User: A histidine, followed in its loop by a proline and a lysine, marks the site of interest on a VOC domain-containing protein from Actinomycetes. I have a 64-residue minibinder to start from.

Target: MCEEPRVDLELDGLEVHFDHTAVAAPRIADLLPLYRDLLGGRHLGGGGDNRAAGYRTLQLTYANGNKVELMEPLAGSTFFDSFFELTRGRGGVHHLNFHVNDLDAAVARLTARGYRLHGLNRSDVRWQEVFLHPKEAHGVLIQLAQPGPRDPAEPRPSLEEVLAGRGRNGNGIPSP

Starting binder: MTERQGKALLKAIETNDKEKLYNLQFTAFIFEGDIPSEDDFEDFEELKEYLKEYVDEFFEELER

Predicted complex (target, then binder):
């Protein structure tokens, strides 16, 4: 049996791994019949509201460990306006997320190679992030994120709590 | 950019809300062909002037 070797990008201590695909739509609840009920995604406590940016997220984990993030705008938010205009109101794949162990190092390496980065946000030490514009990434919005430590004893919100807006304020509460 | 995003940008400029302006600029332009970079300007005032002109032209074109 031949398996493709993993490409390890540990360059001078910088570690990068793919974490999830994000799908955005007007309402997360409309995505659940397909992504949760039919395709078998499980909510393992990931998600919440990013009130500053104006979106709600719910992470689903699949049997092989891969994750899909489901997203919707919060009331009054314009966060997805341009995306919904592009997708004619239906939504679709919004971004790919990669985790990094050192966001500053990742930014430095990408900018040294001529990439432009946008939306750098270090204000939440539990989730720091930056984006590559689709023009730089062959049509795909790429999010680079540095997750911070999380207390494993801290309760995770239920699916119903996330959908109701009672999840953690802040970006990127990942599923385990 | 949508009309709602343009209005939100103008309000952030008028209220001098730097954090909101940066967040709105990111989302308003992330799926456009060109996006203003924070590195393209010497300071926040130059960014505001650029965005004000851009949004004014956007609304002018909508009224045609």
């Amino acid at each position: 049996m031949c398996e493709e070797p993993r490409v390890d990008l540990e360059l001078d201590g910088l570690e990068v791994h793919f974490d999830h695909t994000a799908v955005a739509a007007p309402r997360i609840a409309d995505l659940l019949p397909l992504y949760r009920d039919l395709l078998g995604g499980r909510h393992l406590g990931g998600g919440g509201d990013n009130r500053a940016a104006g979106y709600r997220t719910l992470q689903l984990t699949y049997a092989n460990g891969n994750k899909v993030e489901l997203m919707e705008p919060l009331a009054g938010s314009t966060f997805f306006d341009s995306f919904f205009e592009l997708t004619r109101g239906r939504g679709g794949v919004h971004h790919l997320n990669f985790h990094v162990n050192d966001l500053d190092a990742a930014v430095a390496r990408l900018t040294a190679r001529g990439y432009r980065l946008h939306g750098l946000n270090r204000s939440d030490v539990r989730w720091q992030e930056v984006f590559l514009h689709p023009k730089e990434a062959h049509g795909v919005l790429i999010q680079l994120a540095q997750p911070g430590p999380r207390d494993p004893a801290e309760p995770r919100p239920s699916l119903e709590e996330v959908l109701a807006g009672r999840g953690r304020n802040g970006n990127g509460i990942p599923s385990p | 950019m949508t009309e709602r995003q343009g209005k939100a940008l103008l309000k952030a400029i008028e209220t001098n809300d730097k954090e909101k302006l940066y967040n709105l600029q990111f989302t308003a332009f992330i799926f456009e062909g060109d996006i203003p970079s924070e590195d393209d300007f010497e300071d926040f005032e130059e960014l505001k002037e650029y965005l004000k002109e851009y949004v004014d032209e956007f609304f002018e074109e909508l009224e045609r």

How does it sit on the target?

Advisor: It has no reliable predicted placement. All the structures and binding effects here are a model's plausible estimates, and none is a measurement. Each variant is compared with the working design, the best so far, which is initially your starting binder.

User: What does I30->V do, in the binder's second helix?

Advisor: Computed binding stays about level. V30 makes a backbone hydrogen bond to the target's H133, but shortening the side chain brings no overall gain, so I30 stays.

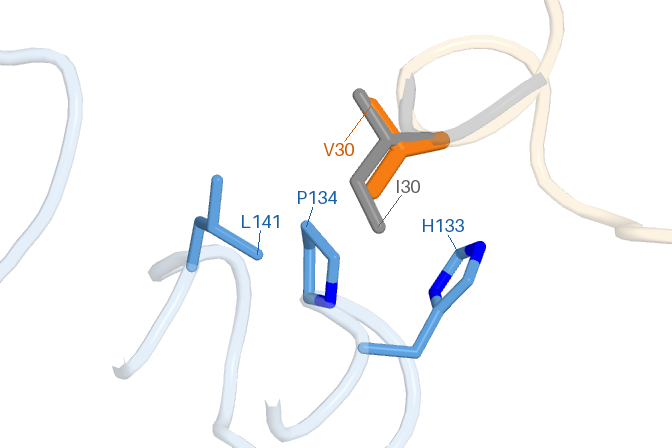
I30->V near the target's H133, P134 and L141, with the old side chain gray, the new one orange and target residues blue. Dashes in these pictures mark polar contacts in a single prediction; the description keeps to bonds found in a majority of the models.

User: And D34->N, in the loop after that helix?

Advisor: The variant is predicted to bind more weakly. The mutation removes a negative charge, but neither version docks convincingly, so no contact explains the drop.

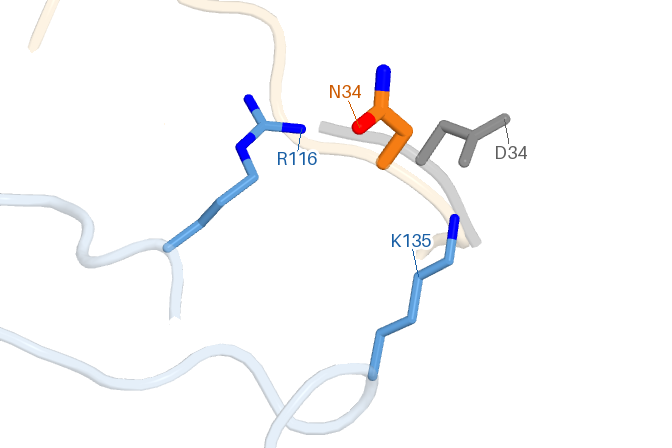
D34->N with the target's R116 and K135.

User: What about L24->E + T27->Y, both in the second helix?

Advisor: Computed binding goes down. A greasy side chain becomes acidic and a small one becomes aromatic. The placement remains uncertain, and the two effects cannot be separated.

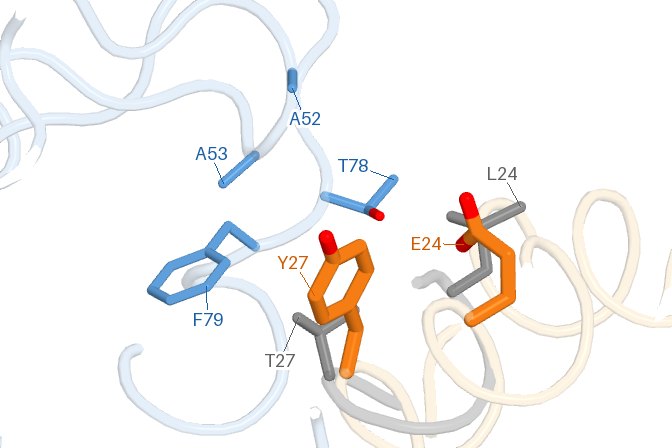
L24->E + T27->Y with the target's A52, A53, T78 and F79.

User: How does D34->Q fare?

Advisor: It is predicted to bind more weakly, still without a settled position. Both neutral amides fall short of aspartate, so the charge may matter, though no contact demonstrates it.

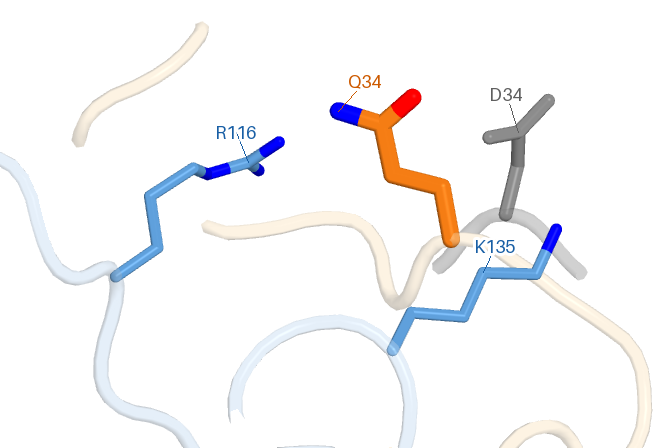
D34->Q with the target's R116 and K135.

User: What happens with F31->W, at the end of the second helix?

Advisor: Computed binding goes up, and this becomes the working design. The binder now has a defined placement, with W31 nestled against the target's S82, F83, L86, H94, P134 and L141. That pocket is largely hydrophobic, and the broader indole ring probably fills it better than phenylalanine can.

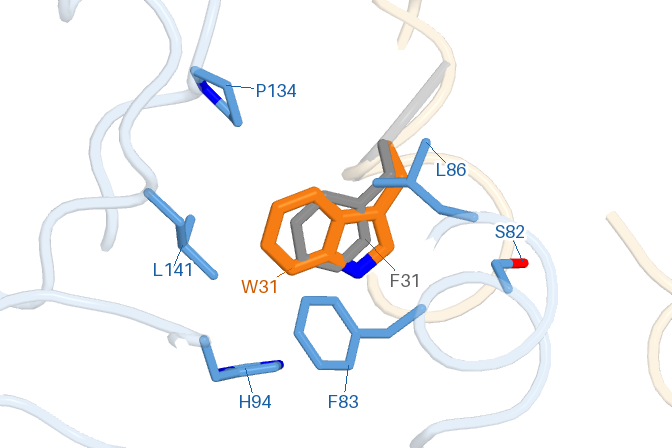
F31->W among the target's S82, F83, L86, H94, P134 and L141.

User: Next is A28->E, in the same helix.

Advisor: Computed binding falls sharply. The backbone of A28 hydrogen-bonds to the target's S82, whereas with glutamate the docking becomes unreliable. A negative charge may be unwelcome so near the target's D81.

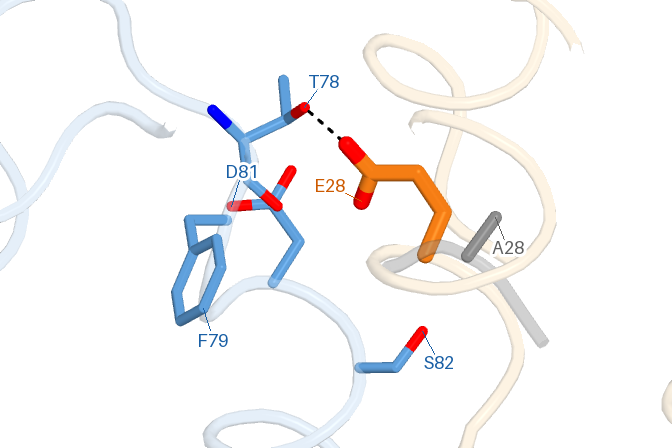
A28->E with the target's T78, F79, D81 and S82.

User: And G33->N, in the loop just beyond?

Advisor: This variant is predicted to bind more weakly. The backbone of G33 hydrogen-bonds to the target's H133 and K135, and with asparagine the model cannot place the binder securely. The loop may be disturbed in this particular design, but the contacts leave the cause open.

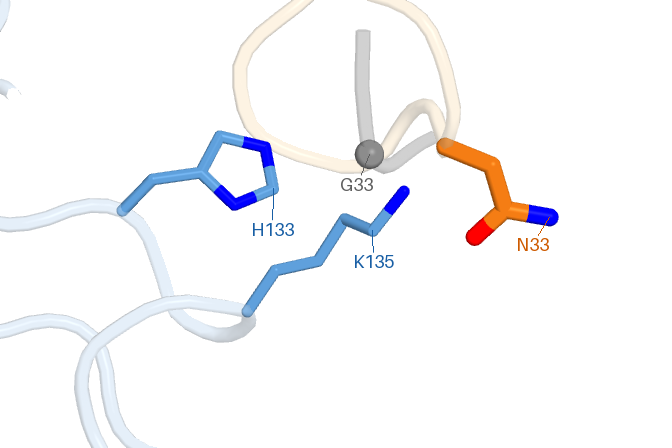
G33->N beside the target's H133 and K135.

User: What comes of M1->R + W31->V?

Advisor: Computed binding drops steeply, and the defined placement is lost. The binder's M1 only grazes the target's S82 and E85, while W31 fills the pocket around F83 and L86. Valine's small size is the likelier cause, although the arginine may contribute.

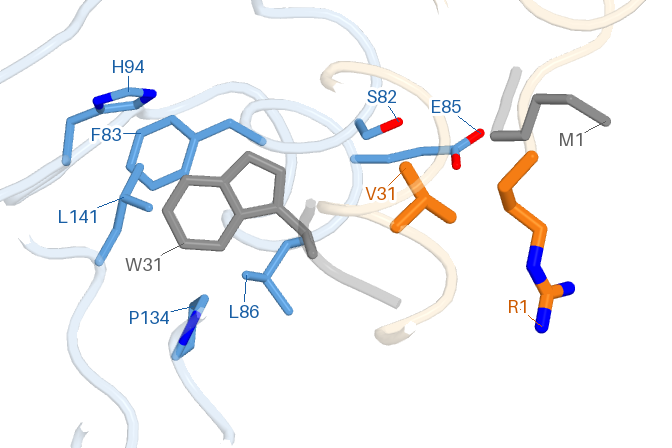
M1->R + W31->V laid onto the earlier design's pose, with the target's S82, F83, E85, L86 and H94.

User: What does F26->T do, in the second helix?

Advisor: The binder is predicted to bind far more weakly. F26 lies against the target's H118, G119 and F131, and with threonine no dependable docking remains. Glycine leaves room for a flat ring between aromatic neighbors, a space that a short polar side chain probably cannot fill.

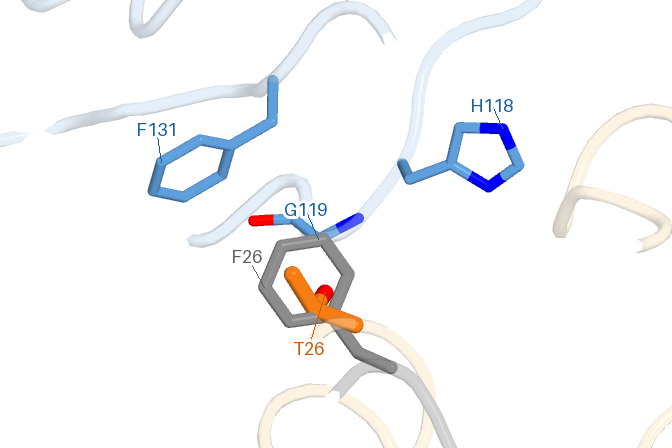
F26->T with the target's H118, G119 and F131.

User: How about T2->L, at the binder's N-terminus?

Advisor: Computed binding goes down a long way. T2 hydrogen-bonds to the target's D81 and rests against D81 and E85, while the leucine variant has no clear placement. This acidic patch seems to suit a small hydrogen-bond donor, and leucine's side chain cannot donate.

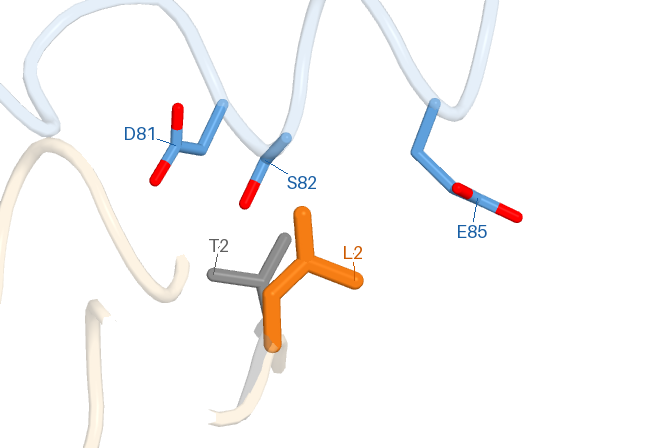
T2->L with the target's D81, S82 and E85.

User: And M1->L + F26->L?

Advisor: The pair is predicted to bind much more weakly. The docking becomes uncertain, taking with it M1's light touch on the target's S82 and E85 and F26's contacts with H118, G119 and F131. Alongside the threonine result, this suggests that position 26 needs a ring as well as greasiness, though M1->L clouds the comparison.

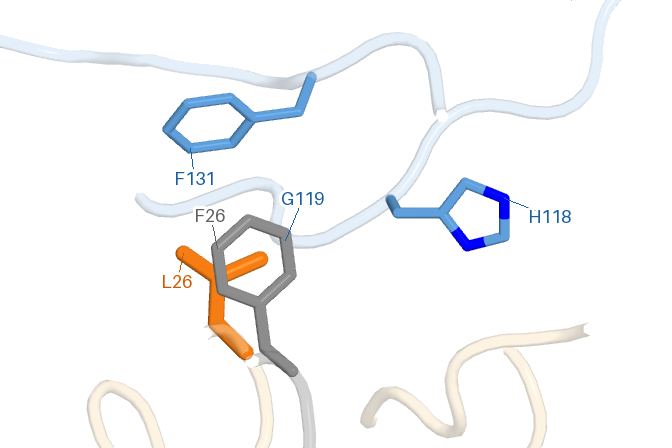
F26->L with the target's H118, G119 and F131.

User: What about A28->L + I35->V, in the second helix and the following loop?

Advisor: Computed binding rises sharply, making this the working design. The mutated residues themselves explain little. L28 only brushes the target's S82, where A28 has a backbone hydrogen bond, and V35 gives up I35's contacts with the target's H118 and H133.

Elsewhere, the binder's F29 gains contact with H118 and a backbone hydrogen bond to H133, and its N23 bonds to the backbone of the target's A52. The binder loses the bonds from Q5 to the target's T78 backbone and from I30 to H133, along with W31's contact with P134. The helix seems to reseat itself, and neither mutation can be credited alone.

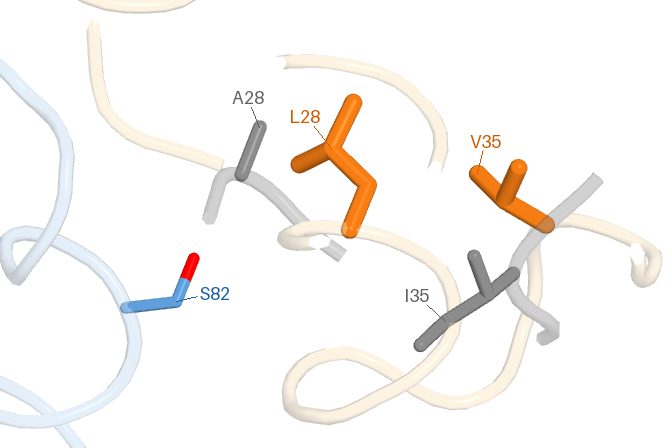
A28->L + I35->V near the target's S82, with the old binder laid onto the new pose.

User: What does F29->M do, in the second helix?

Advisor: Computed binding is essentially unchanged, so F29 stays. Methionine keeps the contact with the target's H118 and the backbone bond to H133, but no longer rests against H133. The binder's G33 gains a backbone bond to the target's K135, and its D39 a salt bridge with R116, which may compensate. A ring appears optional here.

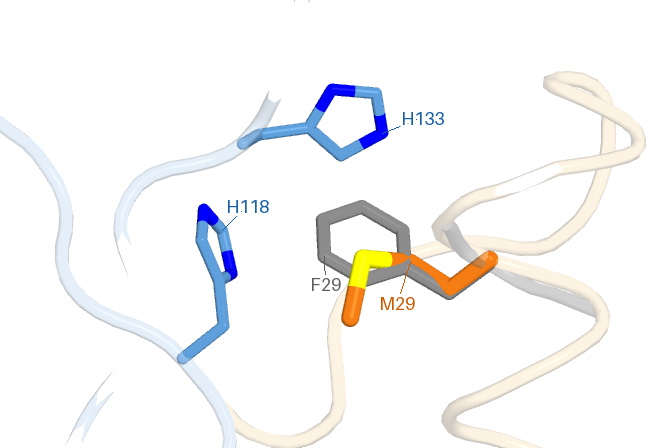
F29->M with the target's H118 and H133.

User: And Q25->S + G33->D?

Advisor: Together they are predicted to bind more weakly. Position 25, in the second helix, has no lasting target contact either way. D33 gains a backbone bond to the target's K135, which G33 lacks in this working design. However, the binder's F29 stops resting against the target's H118 and H133, while I30 picks up contacts with both. That shift may be the cost, but which mutation causes it is unclear.

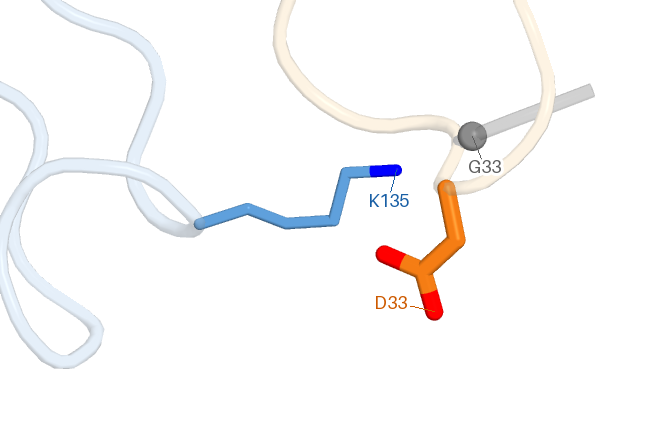
G33->D beside the target's K135.

User: How does I30->M + E32->K turn out?

Advisor: Computed binding goes down. I30 lies against the target's H133, P134 and L141, and methionine trades P134 for H118, while the binder's F26 loses its own contact with H118. In the loop, lysine removes E32's like-charge pairing with the target's E85, but also its hydrogen bond to S82. Those losses may outweigh the relief from repulsion.

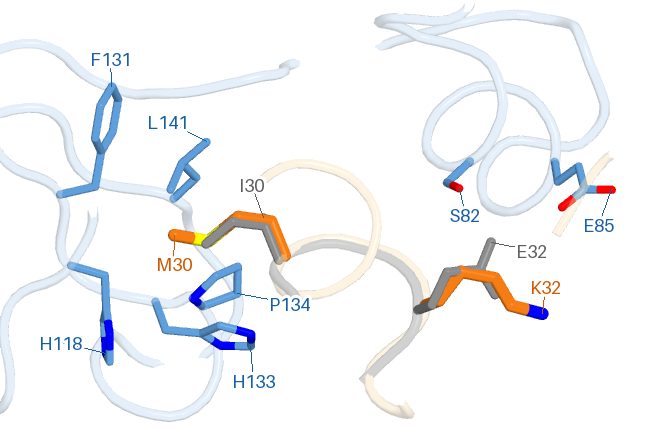
I30->M + E32->K with the target's S82, E85, H118, H133, P134 and L141.

User: What about I30->E + E32->L?

Advisor: That variant is predicted to bind far more weakly, with no trustworthy placement. It puts a charge where I30 meets the target's hydrophobic P134 and L141, and removes the side chain with which E32 bonds to the target's S82. Either could be responsible.

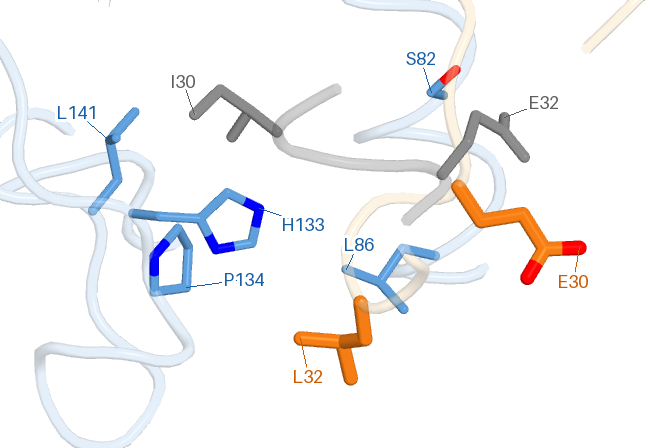
I30->E + E32->L laid onto the earlier design's pose, with the target's S82, L86, H133, P134 and L141.

User: And K20->Q + G33->D?

Advisor: This pair is predicted to bind more tightly and becomes the working design. Neither old residue has a steady target contact. Now Q20, in the second helix, skims the target's A52, and D33 skims K135. Aspartate could suit that lysine, but such faint contacts explain little. G33->D also appears in a weaker variant, so its partner mutation evidently matters.

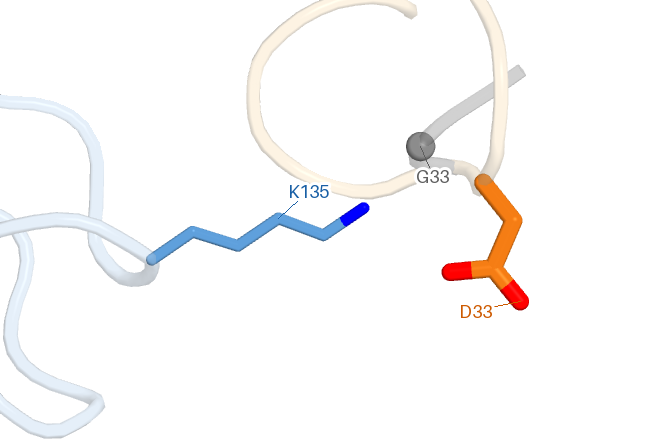
G33->D next to the target's K135.

User: What does L51->M + E57->N do, in the third helix?

Advisor: Computed binding holds about steady, and the working design stays. Neither position engages the target before or after, which probably explains the indifference. The binder's I30 gains a backbone bond to the target's H133 without any clear benefit.

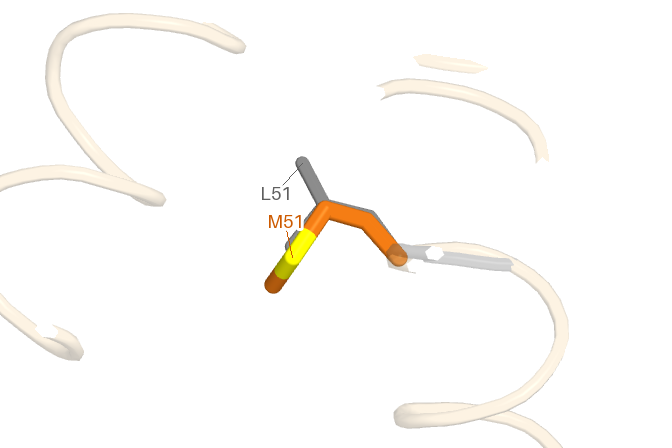
L51->M, with no target residue close enough to be drawn.

User: Which design is best overall?

Advisor: The one carrying K20->Q + A28->L + F31->W + G33->D + I35->V. It is predicted to bind far more tightly than the starting binder, with a confidently modelled interface.

Final binder: MTERQGKALLKAIETNDKEQLYNLQFTLFIWEDDVPSEDDFEDFEELKEYLKEYVDEFFEELER

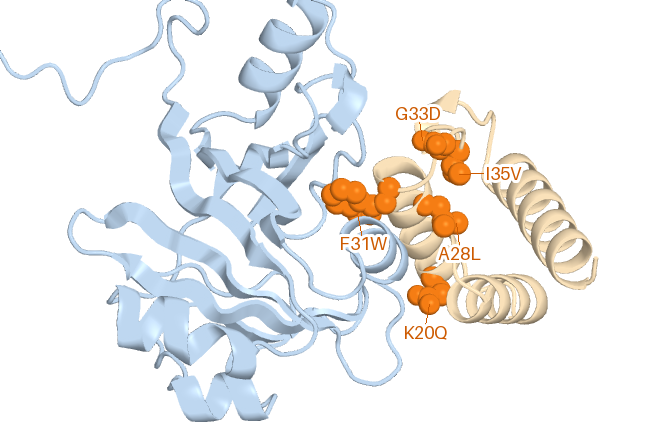
The final complex, with the target pale blue, the binder pale orange and side chains that differ from the start as orange spheres.

User: What does this target want from a binder?

Advisor: The predictions favor a helix that presents large hydrophobic side chains. They prefer tryptophan at binder position 31, in the pocket of the target's S82, F83, L86, H94 and L141, and phenylalanine at 26, against H118, G119 and F131. A branched hydrophobic residue at 30 suits the target's H133, P134 and L141. Position 29 accepts phenylalanine or methionine against H118, with its backbone bonded to H133.

Polar contacts surround that core. The binder's T2 and R4 engage the target's D81, Q5 and E32 bond to S82, N23 to the backbone of A52, and S37 to H118, while D40 pairs with R116. Of these, only T2 is tested alone, and its small hydroxyl side chain is preferred to leucine.

The predictions argue against shrinking binder positions 26 or 31, or putting an acid at 28. Less certainly, they disfavor an acid at 30 and the loss of E32. Leucine at 28 with valine at 35, and glutamine at 20 with aspartate at 33, are favored as pairs and are best kept together.